Nanobody mutations against an AMP-dependent ligase C-terminal domain

The nanobody covered a target surface made of a helix end, the loop and strand following it, and a nearby helix carrying an acidic residue and a phenylalanine. The target was an AMP-dependent ligase C-terminal domain-containing protein from Hymenobacteraceae. All structures and binding outcomes here were computed, not measured.

Target sequence: MLISHGVNFFHTQVEDVLKELLHISSYYQVTATRTGSMDKVEVSNELDEFYMHTLGLSEITEESVVQHESLRQLRGECIKKIKDNIGLSMDVKLVAYGALPRSEGGKLSRIKDLRTVYS

Starting nanobody, the first baseline: QVKLEESGGGLVQAGGSLRLSCAASGRDLSDFKFGWFRQTPGKERELVAAIGMSSSNTHYADSVKGRFTISRDNAKSTVYLQMNSLKPEDTAVYYCAANDKYNDETYWGPGTQVTVSS

The predicted pose of the binder on its target:
Amino acid sequence: MLISHGVNFFHTQVEDVLKELLHISSYYQVTATRTGSMDKVEVSNELDEFYMHTLGLSEITEESVVQHESLRQLRGECIKKIKDNIGLSMDVKLVAYGALPRSEGGKLSRIKDLRTVYS
Amino acid sequence: QVKLEESGGGLVQAGGSLRLSCAASGRDLSDFKFGWFRQTPGKERELVAAIGMSSSNTHYADSVKGRFTISRDNAKSTVYLQMNSLKPEDTAVYYCAANDKYNDETYWGPGTQVTVSS
């Protein structure tokens, strides 16, 4: 189980990695899913507000990443730094600044566990 | 609260150099990243340069790459923009911005005018 007992510890380690990246904001969400017998973990990372100005984009889509080498390189850097610092392979999804839902008071839920059996 | 105050702007001939300073006060800024933006009348602000919490983690707009250098001195709570080989197209109000990576709050300075004459 990649995030059951270590949810806050794992969450905190992801946050520490992301704060070192120039183009990534403090807003992220870790989503755990299960397909068949395999768990998958994805980190959705908002791009930094400064970087959004550089790109001139209001949204980040899969086509945006395909068209911009800098976004592909940034995604790869996120994956590598998470693996190097946490020891786990995670998928990374880049999203626009402000794209992740905020709860009341502007806070973001960091963990979304969609697995039905494990805790 | 973080307060930012730019200095070092002014009039310079094309080909000349200026060094902008951004003094930050109010909080320990080691957890902040900084950017220099510029704006001409009637246009949106554009990012010129950014620096992360590590001084080696920098980004530059294509129009200034190789000519401008961003740096920071956390002990002095100051960020710098060294501008070399200035062109008339660099004429703008230059703004310092700070972003608190933990709270994701952005603070802006009042700006300093840079005018490059031909």

Residues are numbered sequentially along each chain, not by an antibody scheme.

Trial 1. K33H+I51H came out behind the baseline in the prediction. In CDR1, K33 had formed a salt bridge with target D48 and a hydrogen bond to the target's L22 backbone, while I51 in CDR2 only grazed L22. The variant could not be placed reliably. Histidine, shorter and mostly neutral, may have been a poor substitute for lysine, though either mutation could have been responsible.

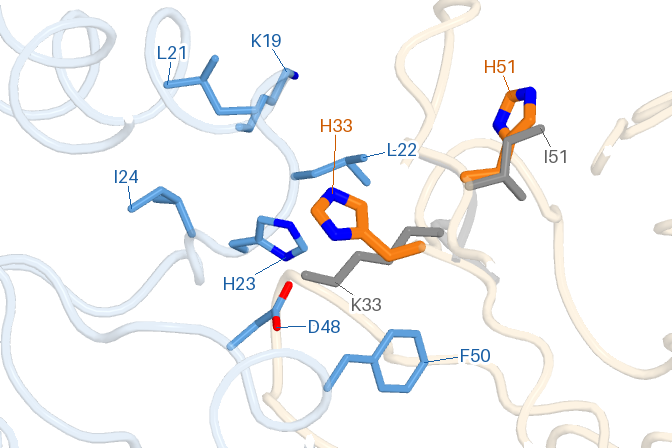
K33H+I51H near target L22 and D48, with old side chains gray, new ones orange and target residues blue. These views use one predicted model apiece and draw its polar contacts as dashes; the text counts only contacts that most of the models share.

Trial 2. N57S+T58K, in CDR2, also fell behind. N57 had hydrogen-bonded to the backbone of target E20, and T58 had brushed target L22. No dependable binding geometry emerged, so it remained an inference that serine was too short to keep the bond.

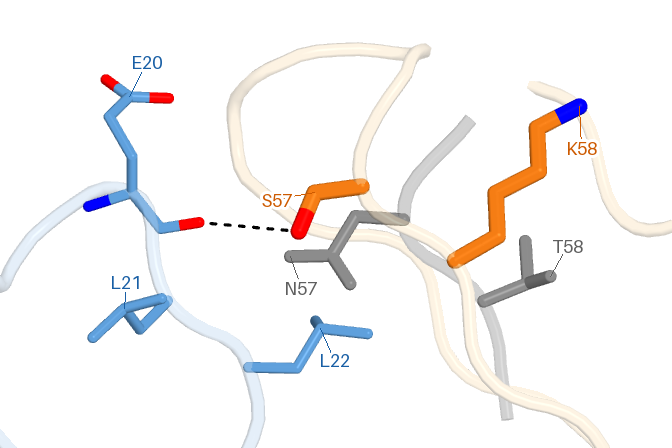
N57S+T58K beside target E20, L21 and L22.

Trial 3. M53H+A98P finished about level with the baseline and was not kept. In CDR2, M53 had rested against target K19 and E20, which histidine hardly reached. In CDR3, proline lost alanine's faint contact with target F50. Binder D104, meanwhile, gained packing with target S25 and a hydrogen bond to the S26 backbone, possibly offsetting those losses.

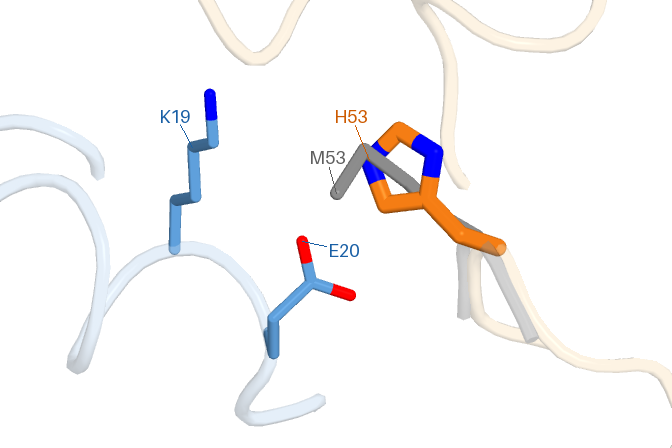
M53H beside target K19 and E20.

Trial 4. The prediction put G52E+T106V behind. T106 in CDR3 had hydrogen-bonded to target E49 and lain against F50, while G52 in CDR2 skimmed target L22. Valine lacks threonine's hydroxyl, and glutamate adds bulk and charge where there was no side chain. With the variant's placement uncertain, neither explanation could be singled out.

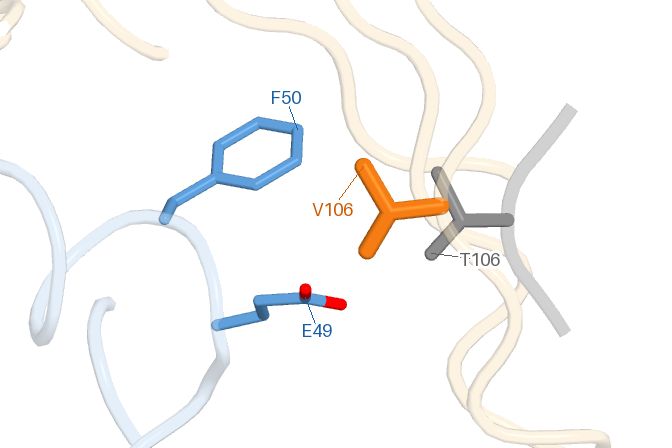
T106V next to target E49 and F50.

Trial 5. K33R+N99S trailed the baseline and gave no trustworthy complex. Arginine preserved the positive charge facing target D48, but its larger, flat tip may not have suited lysine's site. Serine could equally have weakened the contact between N99, in CDR3, and target F50.

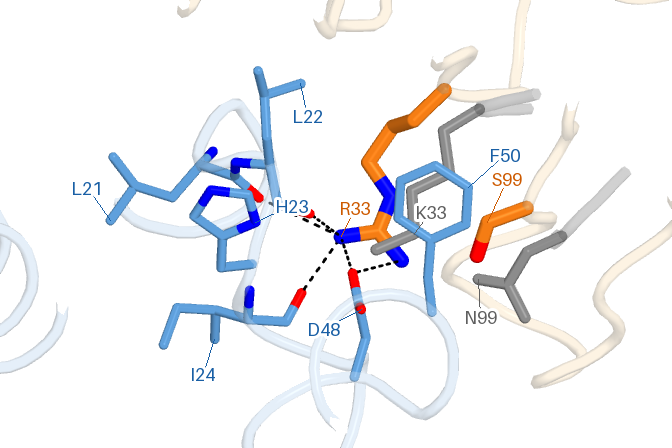
K33R+N99S with target L22, D48 and F50.

Trial 6. With K33E+Y102D, the design came out behind. K33 had paired with target D48, and Y102 in CDR3 had both packed against and hydrogen-bonded to target K19. The new contacts were unresolved. Glutamate plausibly repelled D48, while aspartate, although opposite in charge to K19, lacked tyrosine's reach and ring.

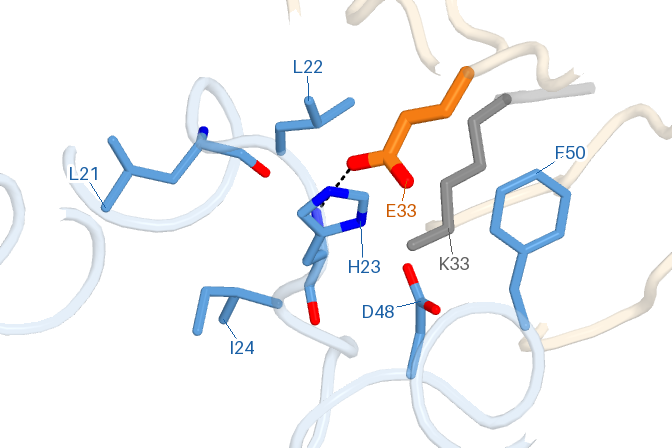
K33E near target L22, I24 and D48.

Trial 7. N99F+K101S ended behind in the prediction, without a settled pose. Binder K101 had lain along target K19 and hydrogen-bonded to the I24 backbone, with its own backbone bonding to target S26. Serine may have left too little side chain there, or phenylalanine may have crowded the place where N99 met target F50.

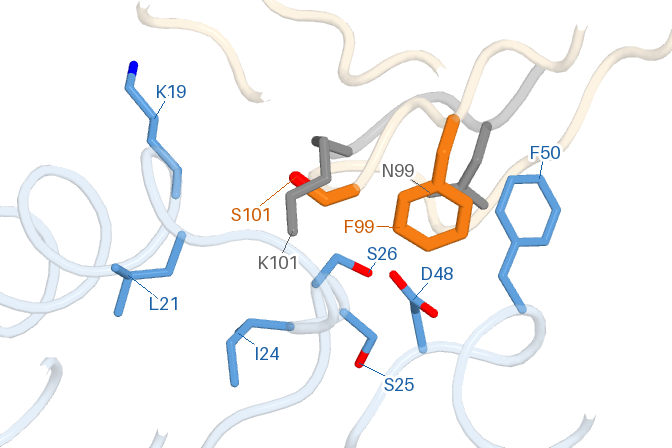
N99F+K101S among target K19, I24, S26 and F50.

Trial 8. K101Y came out ahead in the prediction and became the baseline. Tyrosine retained the packing against target K19 and the main-chain bond to S26. It also settled against target S25 and S26, and a hydrogen bond to the S25 backbone replaced the one to I24. The broad ring probably covered this loop better than a flexible lysine, and removing a positive charge beside K19 may have helped.

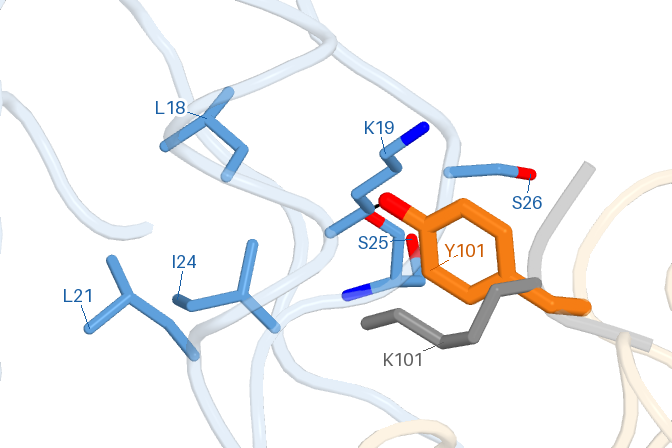
K101Y beside target K19, I24, S25 and S26.

Trial 9. K33L+Y101L fell far behind the new baseline. There, K33 had bonded to target D48 and the I24 backbone, while Y101 covered the target's serine pair. Leucine side chains can form neither salt bridges nor hydrogen bonds, which may explain why no convincing complex was found.

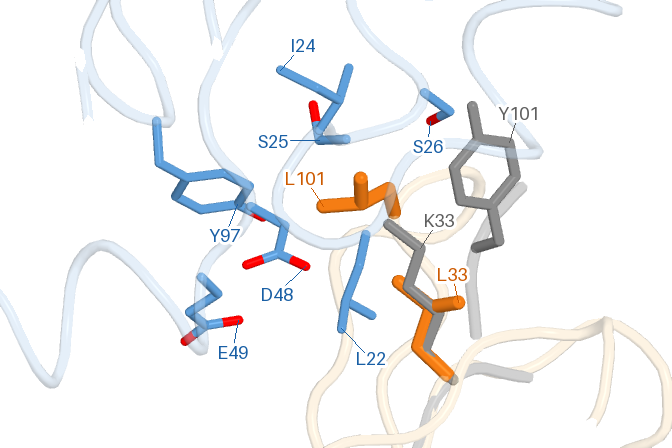
K33L+Y101L laid onto the earlier design's pose, near target I24, S25, S26 and D48.

Trial 10. A97L+Y101L likewise landed far behind, with its orientation undetermined. The small A97, in CDR3, had sat against target F50, where leucine might not have fitted. This trial shared the loss of Y101 with the previous one, making that a likely contributor, though Y101L was not isolated.

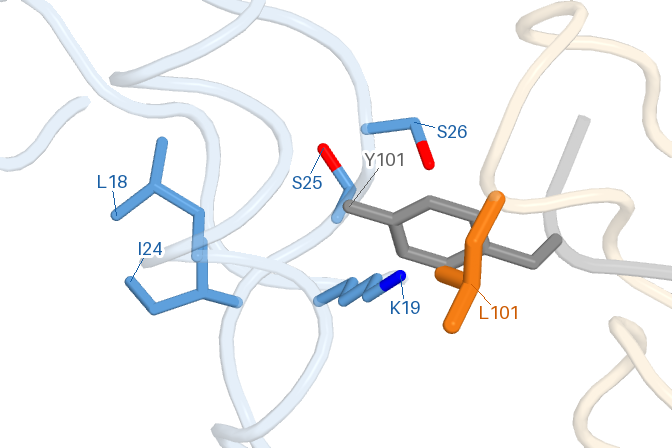
Y101L alongside target K19, S25 and S26.

Trial 11. I51M+G52A came out behind by a wide margin. Both original CDR2 residues had made only glancing contact with target L22, and the variant yielded no reliable interface, so the contacts did not explain the result. Both replacements of G52 had now accompanied a setback, perhaps because the loop needed glycine's small size or flexibility.

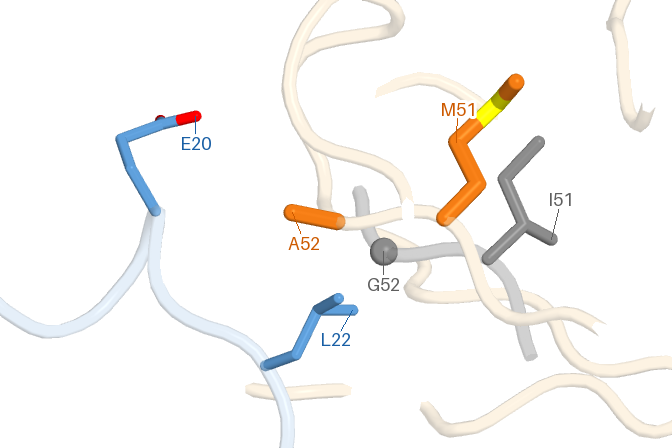
I51M+G52A near target E20 and L22.

Trial 12. N99V alone dropped the design far behind in the prediction. Asparagine had packed against target F50, and with valine the nanobody had no well-defined position. A more hydrophobic side chain was evidently not enough beside this ring. Valine's branching close to the backbone, or its lack of a polar tip near the target's acidic residues, may have been the difficulty.

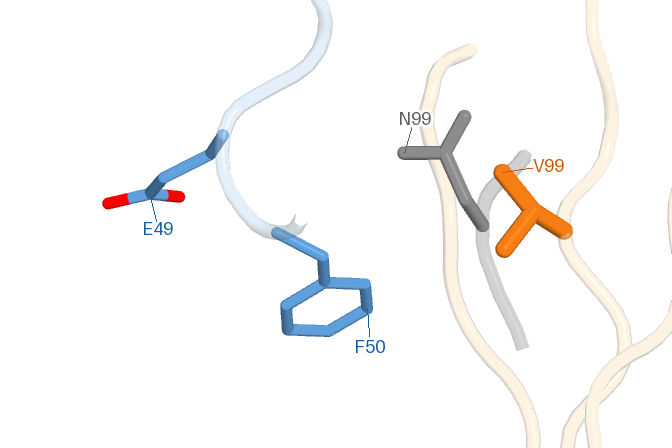
N99V next to target E49 and F50.

Trial 13. Y101T+D104A finished far behind the baseline. In CDR3, D104 had nestled against target Y27 and Y97 and hydrogen-bonded to the latter. Alanine removed its polar group, while threonine removed the ring covering target S25 and S26. Shrinking both probably cost too much contact, although the model was too uncertain to show it.

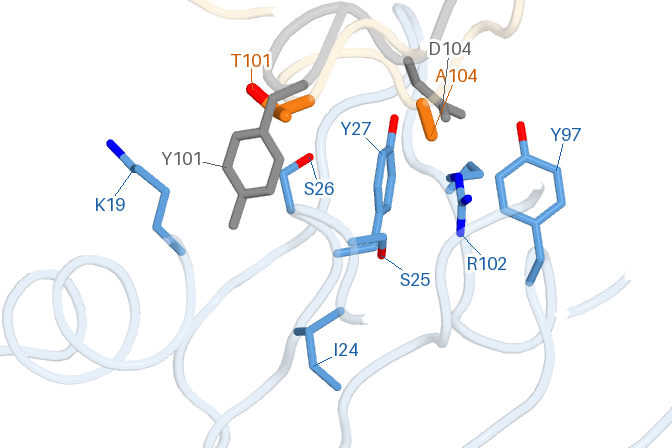
Y101T+D104A with target S25, S26, Y27 and Y97.

Trial 14. Y101V+D104V also lagged far behind and could not be positioned with confidence. The valines offered hydrophobic surface but no side-chain hydrogen bonds, a likely mismatch for the target's serines and tyrosine hydroxyls. Every replacement of binder Y101 had come with a large setback, though always alongside a second mutation.

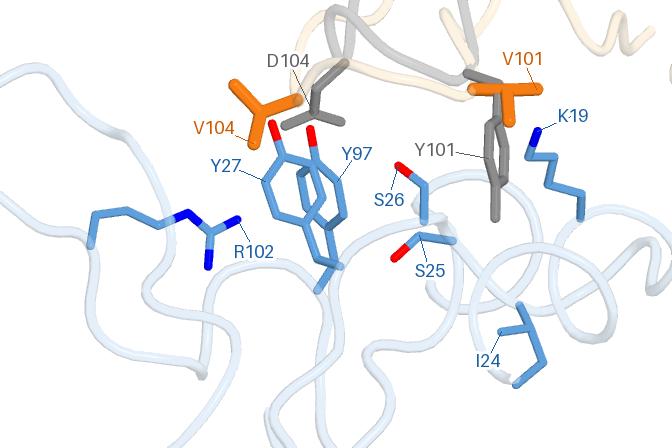
Y101V+D104V with target K19, S25, Y27 and Y97.

Trial 15. S54N+D104Q moved ahead in the prediction, and both mutations joined Y101 in the baseline. Q104 still lay against target Y27 and Y97, now bonding to Y97 through its backbone, and added packing with target S25 and a hydrogen bond to S26. N54 in CDR2 only grazed target E20, as serine had, and binder A50 lost its contact with target L22. The contacts pointed to glutamine's longer reach, and perhaps the removal of a negative charge near target D48, but neither mutation was tested alone.

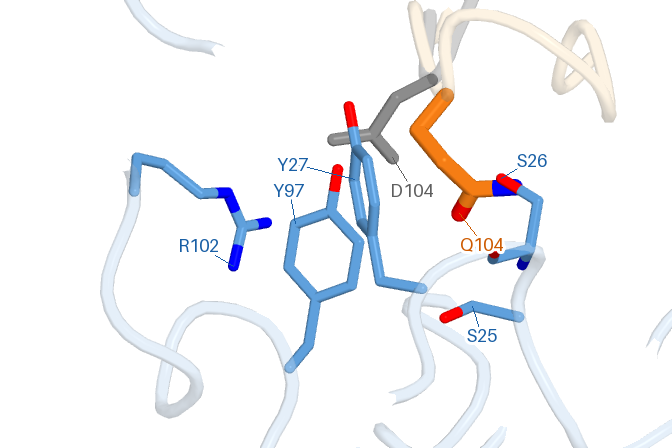
D104Q among target S25, S26, Y27 and Y97.

Trial 16. G35F+N99K came out ahead and was carried forward. F35, in CDR1, put a ring against target F50, which glycine had scarcely reached. K99 kept its position's contact with F50 and added a salt bridge to target D48, consistent with lysine offering both a nonpolar stem and a charged tip. Binder A50 regained target L22, and binder N54 and H59 formed hydrogen bonds to target E20 and H23, respectively. In exchange, binder F37 lost its packing with target H53, as did binder L47 and A97 with target F50.

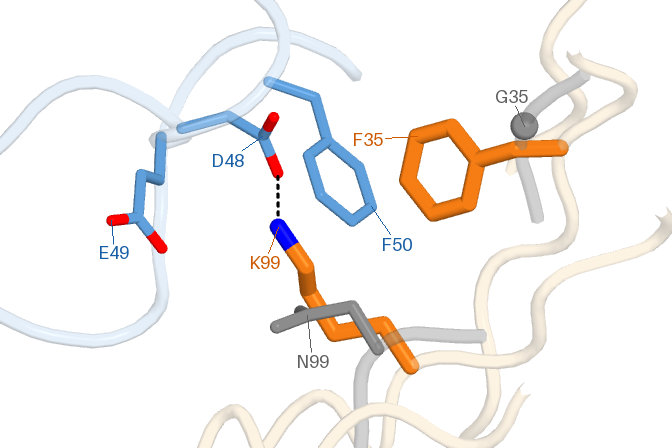
G35F+N99K beside target D48, E49 and F50.

Trial 17. The reversion F35G came out behind, so F35 stayed. Without the ring, binder F37, L47 and A97 recovered their earlier contacts, but binder W108 no longer packed against target F50. The K99 salt bridge to target D48 and the N54 bond to target E20 also disappeared. This isolated a contribution from F35, which seemed both to fill space beside F50 and to hold the interface where those polar contacts could form.

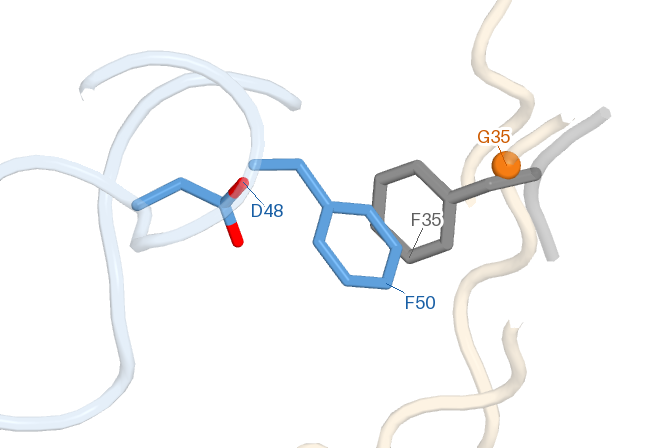
F35G near target D48 and F50.

The best design was that of trial 16, carrying G35F+S54N+N99K+K101Y+D104Q. It came out far ahead of the starting nanobody in the prediction, with a confidently modelled interface.

Final sequence: QVKLEESGGGLVQAGGSLRLSCAASGRDLSDFKFFWFRQTPGKERELVAAIGMNSSNTHYADSVKGRFTISRDNAKSTVYLQMNSLKPEDTAVYYCAAKDYYNQETYWGPGTQVTVSS

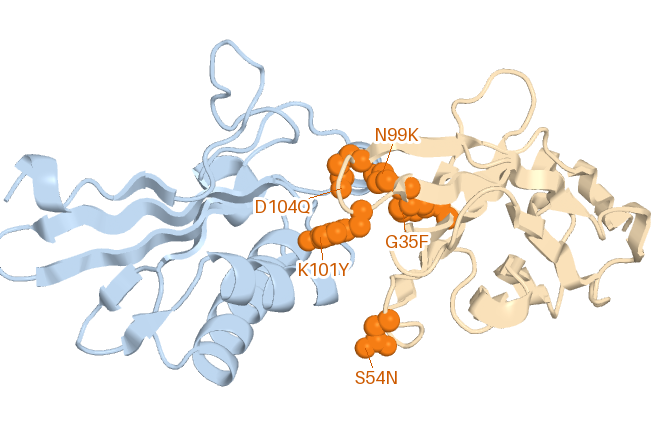
The whole final complex, with the target pale blue, the binder pale orange and side chains that differ from the start as orange spheres.

Against this target, the predictions favored surrounding its F50 with binder aromatics, F35 alongside framework F37 and W108, and meeting its D48 with lysines at binder positions 33 and 99. Along target S25, S26 and Y27, they favored side chains able to pack and hydrogen-bond: tyrosine at 101 and, with less direct evidence, glutamine at 104. Binder Y102 and CDR2 residues A50, M53, N54, N57 and H59 completed the interface along target K19 to H23. The predictions argued against glycine at 35 and valine at 99. From paired mutations only, they also discouraged replacing K33 or G52, putting small or aliphatic residues at 101 or 104, and giving up the hydrogen-bonding side chains of N57, Y102 and T106.